The starting design was a 63-residue helical minibinder set against a putative pre-16S rRNA nuclease from Helicobacter sp. 15-1451.

Target sequence: MTQHIVAFDLGLKRIGVAFCYQNICVPLEPILRINRHQAAQECRKVLEQKKAELLVLGISLDSSSTDENQRRCEHFVSLLKISIPVVYVDEWGSSKEVAVGFKDKRDGKLDSLAALVILERFLLNHTKI

Starting binder sequence: QDISYEDVIDIIIEIYEQAKSPKQKKEIKKKARALAIFALIGELPPRQYEKFIDIFIKMIKKQ

Predicted starting complex, target first:
């Protein structure tokens, strides 16, 4: 069976987007967060257009904000109104790695590189089970 | 004439589906990631996207 997987990195101002088809993983255009419902609608359109069978979301698991970040992600998922499975991946360090390599990119495309790293981390960890 | 970044991704996937061997598929996966990052981050003009697609077409013809 062919798998279509989408990953989102939920930033404050932008959502990074990545897509994987049969382990071909690529970044996509980021989504601007104007408000929660608009962002969820645009994310849902990406899931529909890419025929996503699985959604991967990055969460930060630092000690001071883990529960808040998880609640934010779960609220976002509730707004997507989707029936596909959702998997949460620890994004610790992924945004930092991207920022070091592309310091002057402020147009949201670095958020999509972070989403790509999150998706690739999921794929590596999935094969351990 | 002028294709989008998203069109490039769709075309690469189609080429991947036409690949005959696991070796071809592995090479396409590797180059697709690098090219997609370069195209998205590098802000390449649309006319250069056809050149990159040609790279993938040539990969499946070599085998």
């Amino acid at each position: 069976m062919t798998q279509h997987i989408v990953a989102f990195d939920l930033g404050l101002k932008r959502i990074g987007v990545a897509f994987c088809y049969q382990n071909i993983c690529v970044p996509l255009e980021p989504i601007l967060r104007i408000n929660r419902h608009q962002a969820a609608q645009e994310c849902r359109k990406v899931l529909e257009q890419k025929k996503a069978e699985l959604l991967v979301l990055g969460i930060s698991l630092d000690s001071s904000s883990t529960d808040e970040n998880q609640r934010r992600c779960e609220h976002f998922v509730s707004l997507l109104k989707i029936s596909i499975p959702v998997v949460y991946v620890d994004e610790w360090g992924s945004s930092k790695e991207v920022a070091v390599g592309f310091k002057d990119k402020r147009d949201g495309k670095l958020d999509s590189l972070a989403a790509l790293v999150i998706l690739e981390r999921f794929l590596l960890n999935h094969t351990k089970i | 004439q002028d294709i989008s970044y998203e069109d490039v991704i769709d075309i690469i996937i189609e080429i991947y589906e036409q690949a005959k061997s696991p070796k071809q598929k592995k090479e396409i996966k590797k180059k697709a990631r690098a090219l997609a990052i370069f195209a998205l981050i590098g802000e390449l003009p649309p006319r250069q996207y056809e050149k990159f697609i040609d790279i993938f077409i040539k990969m499946i013809k070599k085998q």

All structures and binding changes described here were computed, not measured in the laboratory.

The binder's first helix lay along the target's strands, with Y5, I9, I13, Y16 and E17 meeting the target stretch from F19 to L28. Its second helix spanned those strands and a neighboring target helix. There, binder residues A36, I37, L40 and I41 supplied hydrophobic packing, while R33 formed a salt bridge with target E120. Each mutant was made from the best binder so far, called the baseline, and compared with it.

## Mutant 1: positions 5 and 41

Our model estimated that Y to L at position 5, together with I to A at position 41, diminished binding. Y5 had hydrogen-bonded to the backbone of target P27, and I41 had rested against target F102, K109 and L113. Leucine lacks the hydroxyl and alanine the reach, but the mutant could not be placed reliably, and either edit could have been responsible.

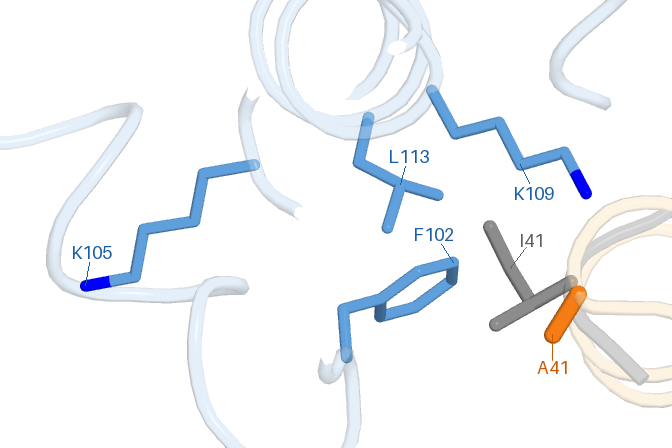
I to A at position 41, with the old side chain gray, the new one orange, and target F102, K105, K109 and L113 blue. The close-ups each come from a single predicted structure, whose polar contacts are dashed; the text goes by what most predictions agree on, which may be fewer bonds.

## Mutant 2: position 16

With Y to F at position 16, the predicted grip on the target neither tightened nor loosened appreciably. The hydrogen bond to target Q22 disappeared, but the ring still lay against Q22 and I24, suggesting that the hydroxyl added little. The baseline kept tyrosine.

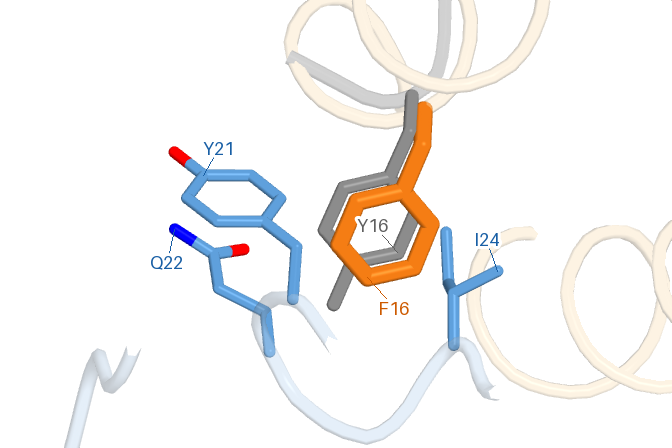
Y to F at position 16, beside target Y21, Q22 and I24.

## Mutant 3: position 33

Relative to the baseline, R to Y at position 33 made the modelled interaction far weaker. Arginine had touched target L116 and paired with the negative charge of E120. No dependable pose emerged with tyrosine, plausibly because a neutral, rigid ring cannot replace that salt bridge.

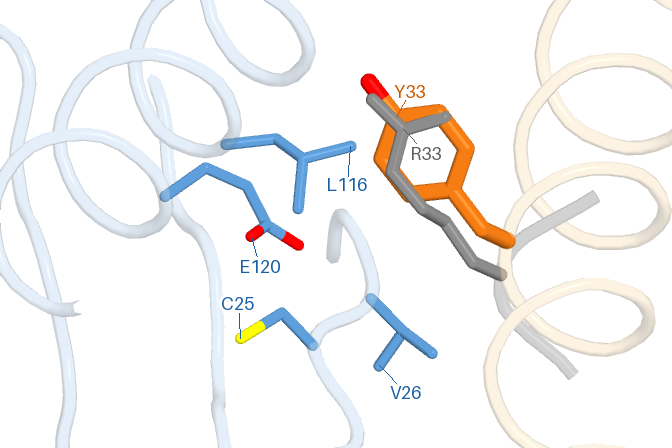
R to Y at position 33, near target C25, V26, L116 and E120.

## Mutant 4: position 29

For predicted binding, K to R at position 29 was beneficial. Both side chains reached from the second helix to target N23 and I24, and binder Y16 gained a hydrogen bond to the backbone of target Q22. Arginine's broad, flat end may have fitted this surface better at the same charge. The edit joined the baseline.

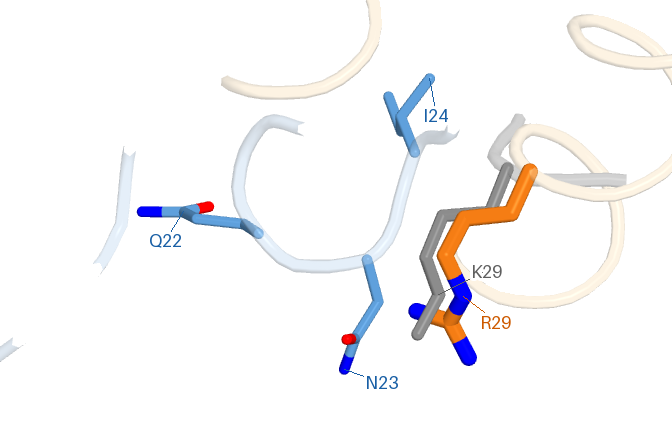
K to R at position 29, beside target Q22, N23 and I24.

## Mutant 5: positions 40 and 61

Our model estimated that L to F at position 40, with K to A at position 61, boosted binding. F40 kept leucine's contacts with target P27, L28 and K109 and exchanged E29 for S112, while binder Y5 and R33 lost some packing. Position 61, in the third helix, had no lasting contact either way. The aromatic ring was the likelier cause, though this pairing could not establish it. Both edits were carried forward.

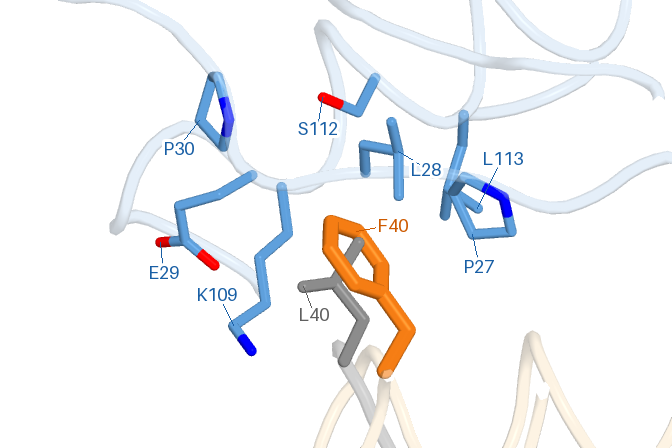
L to F at position 40, among target residues including P27, L28, K109 and S112.

## Mutant 6: position 22

The computed grip stayed about the same after P to E at position 22. Neither residue at this second-helix site engaged the target steadily. Binder Y16 picked up contacts with target Y21 and Q22 to no evident benefit, and the edit was not kept.

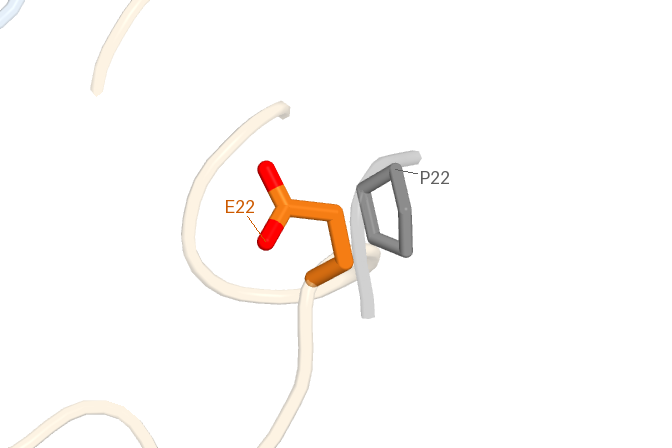
P to E at position 22, with no target residue close enough to draw.

## Mutant 7: positions 9 and 40

Compared with the baseline, I to Y at position 9 plus F to L at position 40 made the predicted interaction far weaker. I9 had leaned on target V26, and F40 had bridged P27 and K109. The mutant had no reliable placement. Since leucine had been accommodated in the starting design, crowding by tyrosine was a reasonable suspicion, but the effects were not separated.

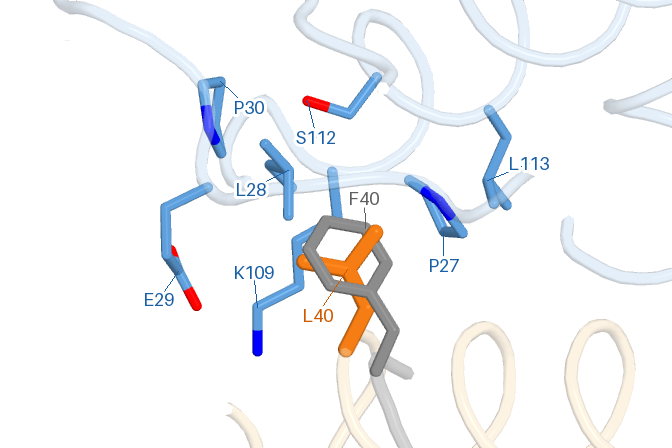
F to L at position 40, near target P27, L28, K109 and S112.

## Mutant 8: position 9

For modelled binding, I to V at position 9 was harmful. Valine still met target V26, and binder Y5 and I41 even gained packing, so the contacts did not explain the loss. Being one carbon smaller, valine may have filled the space less snugly.

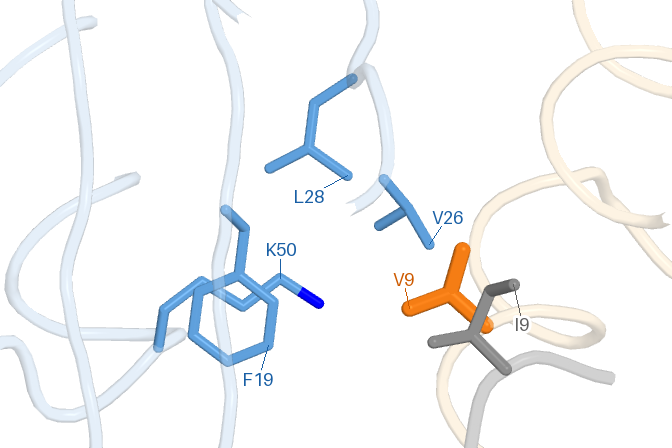
I to V at position 9, with target F19, V26, L28 and K50.

## Mutant 9: position 40

Our model estimated that F to S at position 40 greatly diminished binding. The ring had nestled between target P27 and L28 on one side and K109 and S112 on the other. With serine, the binder's placement became uncertain. A small polar side chain probably left that space unfilled.

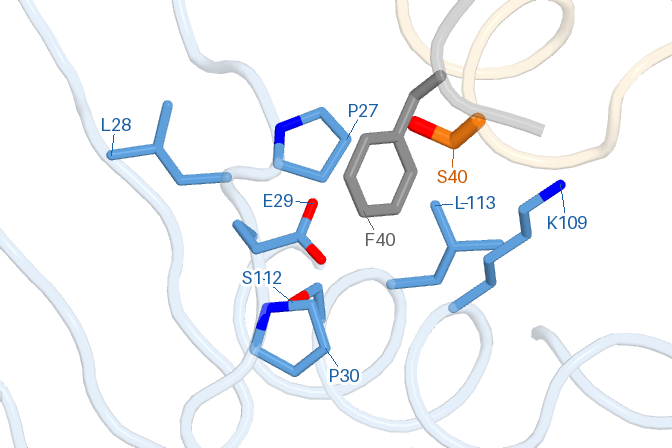
F to S at position 40, near target P27, L28, K109 and S112.

## Mutant 10: positions 5 and 33

The predicted grip loosened sharply with Y to F at position 5 and R to H at position 33. Phenylalanine cannot make Y5's hydrogen bond to target P27, and histidine, short and mostly neutral, is a poor partner for target E120. No trustworthy pose remained. The result echoed mutant 3, though each edit's share was unknown.

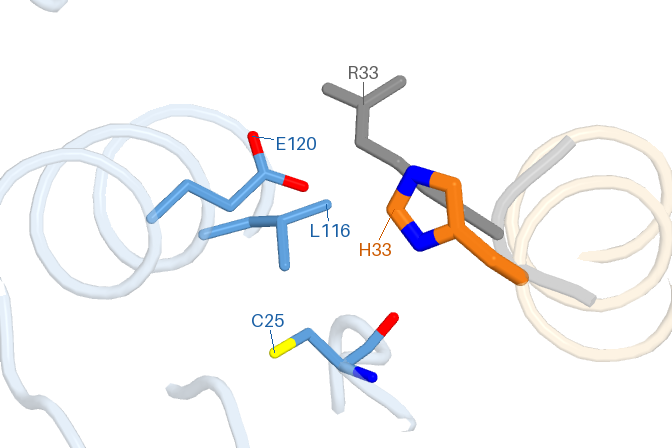
R to H at position 33, with target C25, L116 and E120.

## Mutant 11: position 41

Relative to the baseline, I to V at position 41 made the computed interaction weaker. Valine retained the contact with target F102 and added L113, so no lost contact accounted for the result. Isoleucine's extra hydrophobic volume may have mattered.

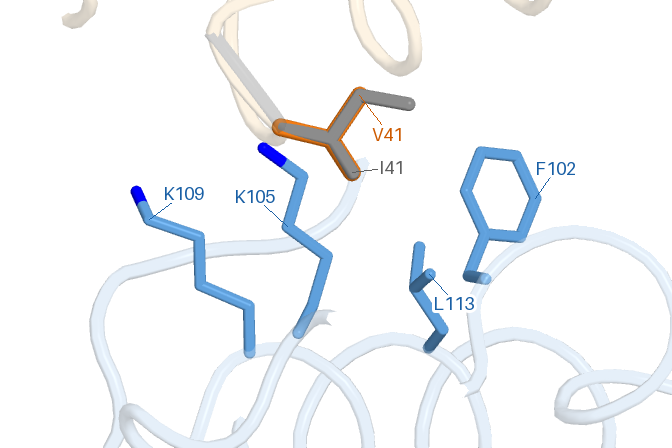
I to V at position 41, beside target F102, K105, K109 and L113.

## Mutant 12: position 47

For predicted binding, R to G at position 47 was harmful. Neither residue made steady contact with the target, leaving no direct explanation. Glycine tends to destabilize helices and may have loosened the binder's third helix.

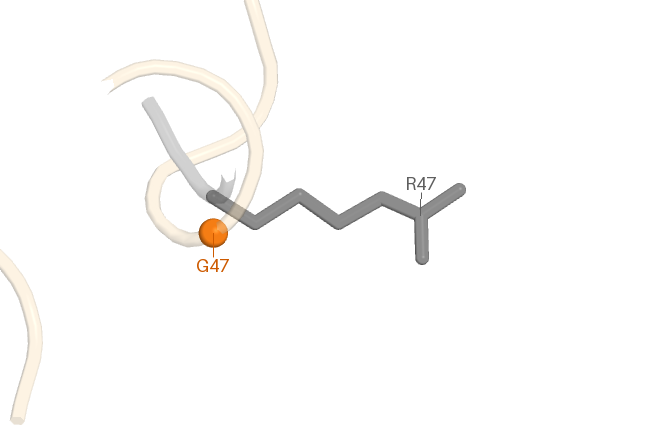
R to G at position 47, with no target residue near enough to show.

## Mutant 13: position 16

Our model estimated that Y to F at position 16, now on the updated baseline, left binding essentially unchanged. The ring again stayed against target Q22 and I24. Its hydrogen bond to the Q22 backbone was lost, while binder R29 gained one there, perhaps compensating. Tyrosine was retained.

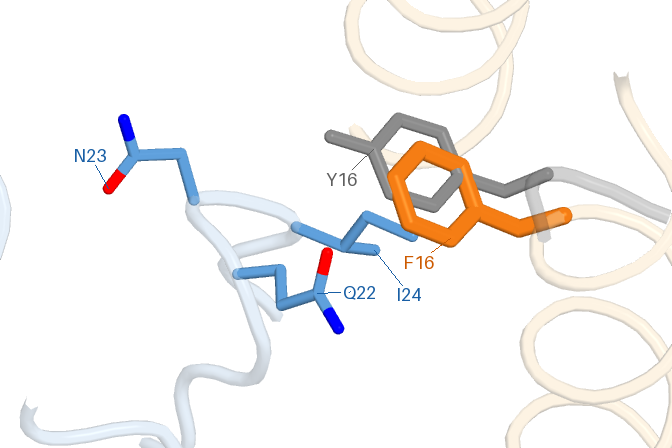
Y to F at position 16, next to target Q22, N23 and I24.

## Mutant 14: position 41

The modelled grip loosened greatly with I to E at position 41. Glutamate touched target F102 just as isoleucine had. Placing a charge beside that aromatic ring probably carried a desolvation cost that the target's nearby lysines did not repay.

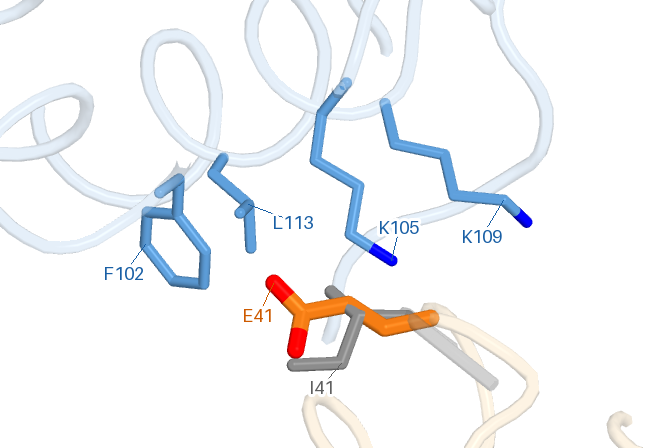
I to E at position 41, with target F102, K105, K109 and L113.

## Mutant 15: position 32

Against the baseline, A to G at position 32 made the predicted interaction stronger. This second-helix alanine had only grazed target I24, and glycine made no steady contact. Binder I37 and I41 also lost packing against target L113 and F102, respectively. The contacts thus did not explain the gain, although removing the methyl group might have let the helix settle differently. The edit entered the baseline.

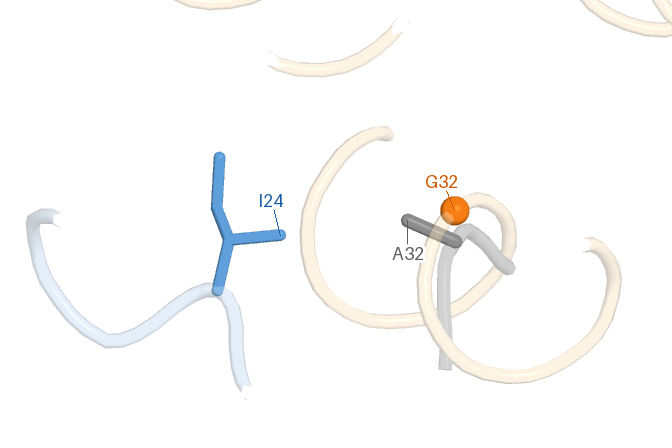
A to G at position 32, beside target I24.

## Mutant 16: position 36

For computed binding, A to G at position 36 was very harmful. Alanine's methyl group had sat against target V26, whereas glycine only brushed V26 and P27, and binder I37 lost its contact with P27. Unlike the methyl one turn earlier, this one appeared to be part of the interface core.

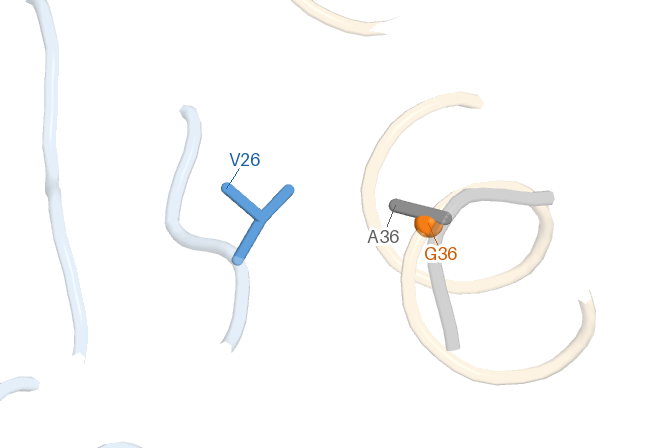
A to G at position 36, beside target V26.

## Mutant 17: position 40

Our model estimated that F to W at position 40 sharply diminished binding. Tryptophan reached further, to target P30 and L113, and added a hydrogen bond to the K109 backbone, but binder I37 came away from target P27. The larger ring may have wedged the surfaces apart despite touching more residues.

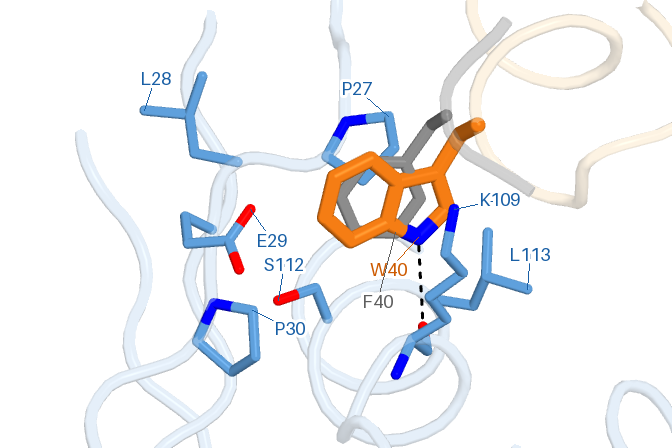
F to W at position 40, among target residues including P27, P30, K109 and L113.

## Mutant 18: position 41

The predicted grip loosened with I to A at position 41. In this baseline, I41 had made a backbone hydrogen bond to target K105. Alanine lost it and merely skimmed target K109, while binder F40 lost contact with target E29. Because alanine has the same backbone, a local shift seemed likely.

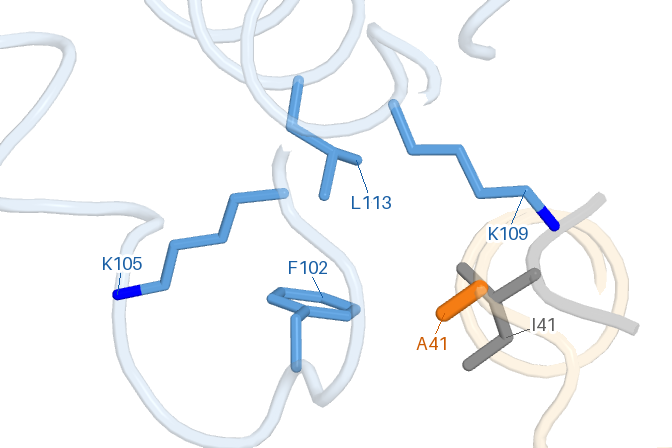
I to A at position 41, near target F102, K105, K109 and L113.

## What the predictions favored

The best design was mutant 15, predicted to bind far better than the start. It carried K to R at position 29, A to G at position 32, L to F at position 40 and K to A at position 61.

Final binder sequence: QDISYEDVIDIIIEIYEQAKSPKQKKEIRKKGRALAIFAFIGELPPRQYEKFIDIFIKMIAKQ

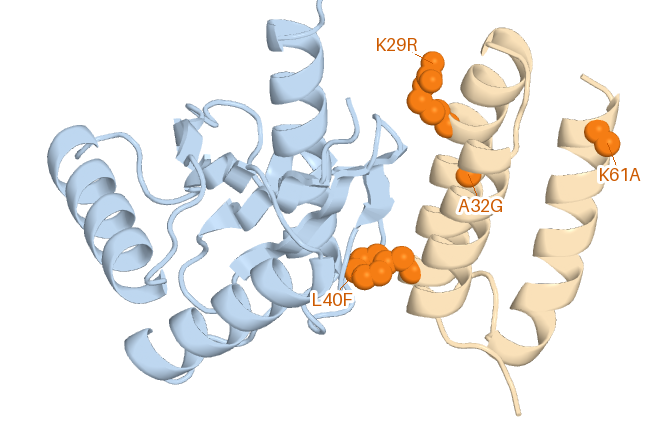
The whole final complex, with the target pale blue, the binder pale orange, and side chains that differ from the start as orange spheres.

The predictions favored closely sized hydrophobic side chains on the binder: isoleucine at 9 and alanine at 36 against target V26, phenylalanine at 40 between target P27 and K109, and isoleucine at 41. Around this core, they favored arginine at 33 opposite target E120, arginine at 29 over target N23 and I24, and glycine at 32. Either tyrosine or phenylalanine served at 16. Binder Y5, I13, E17 and I37 also remained in the interface, but none was tested alone.

The changes to avoid, by these predictions, were trimming positions 9, 36 or 41, placing glutamate at 41, putting serine or tryptophan at 40, giving up arginine at 33, and introducing glycine at 47, even though that position lay away from the target.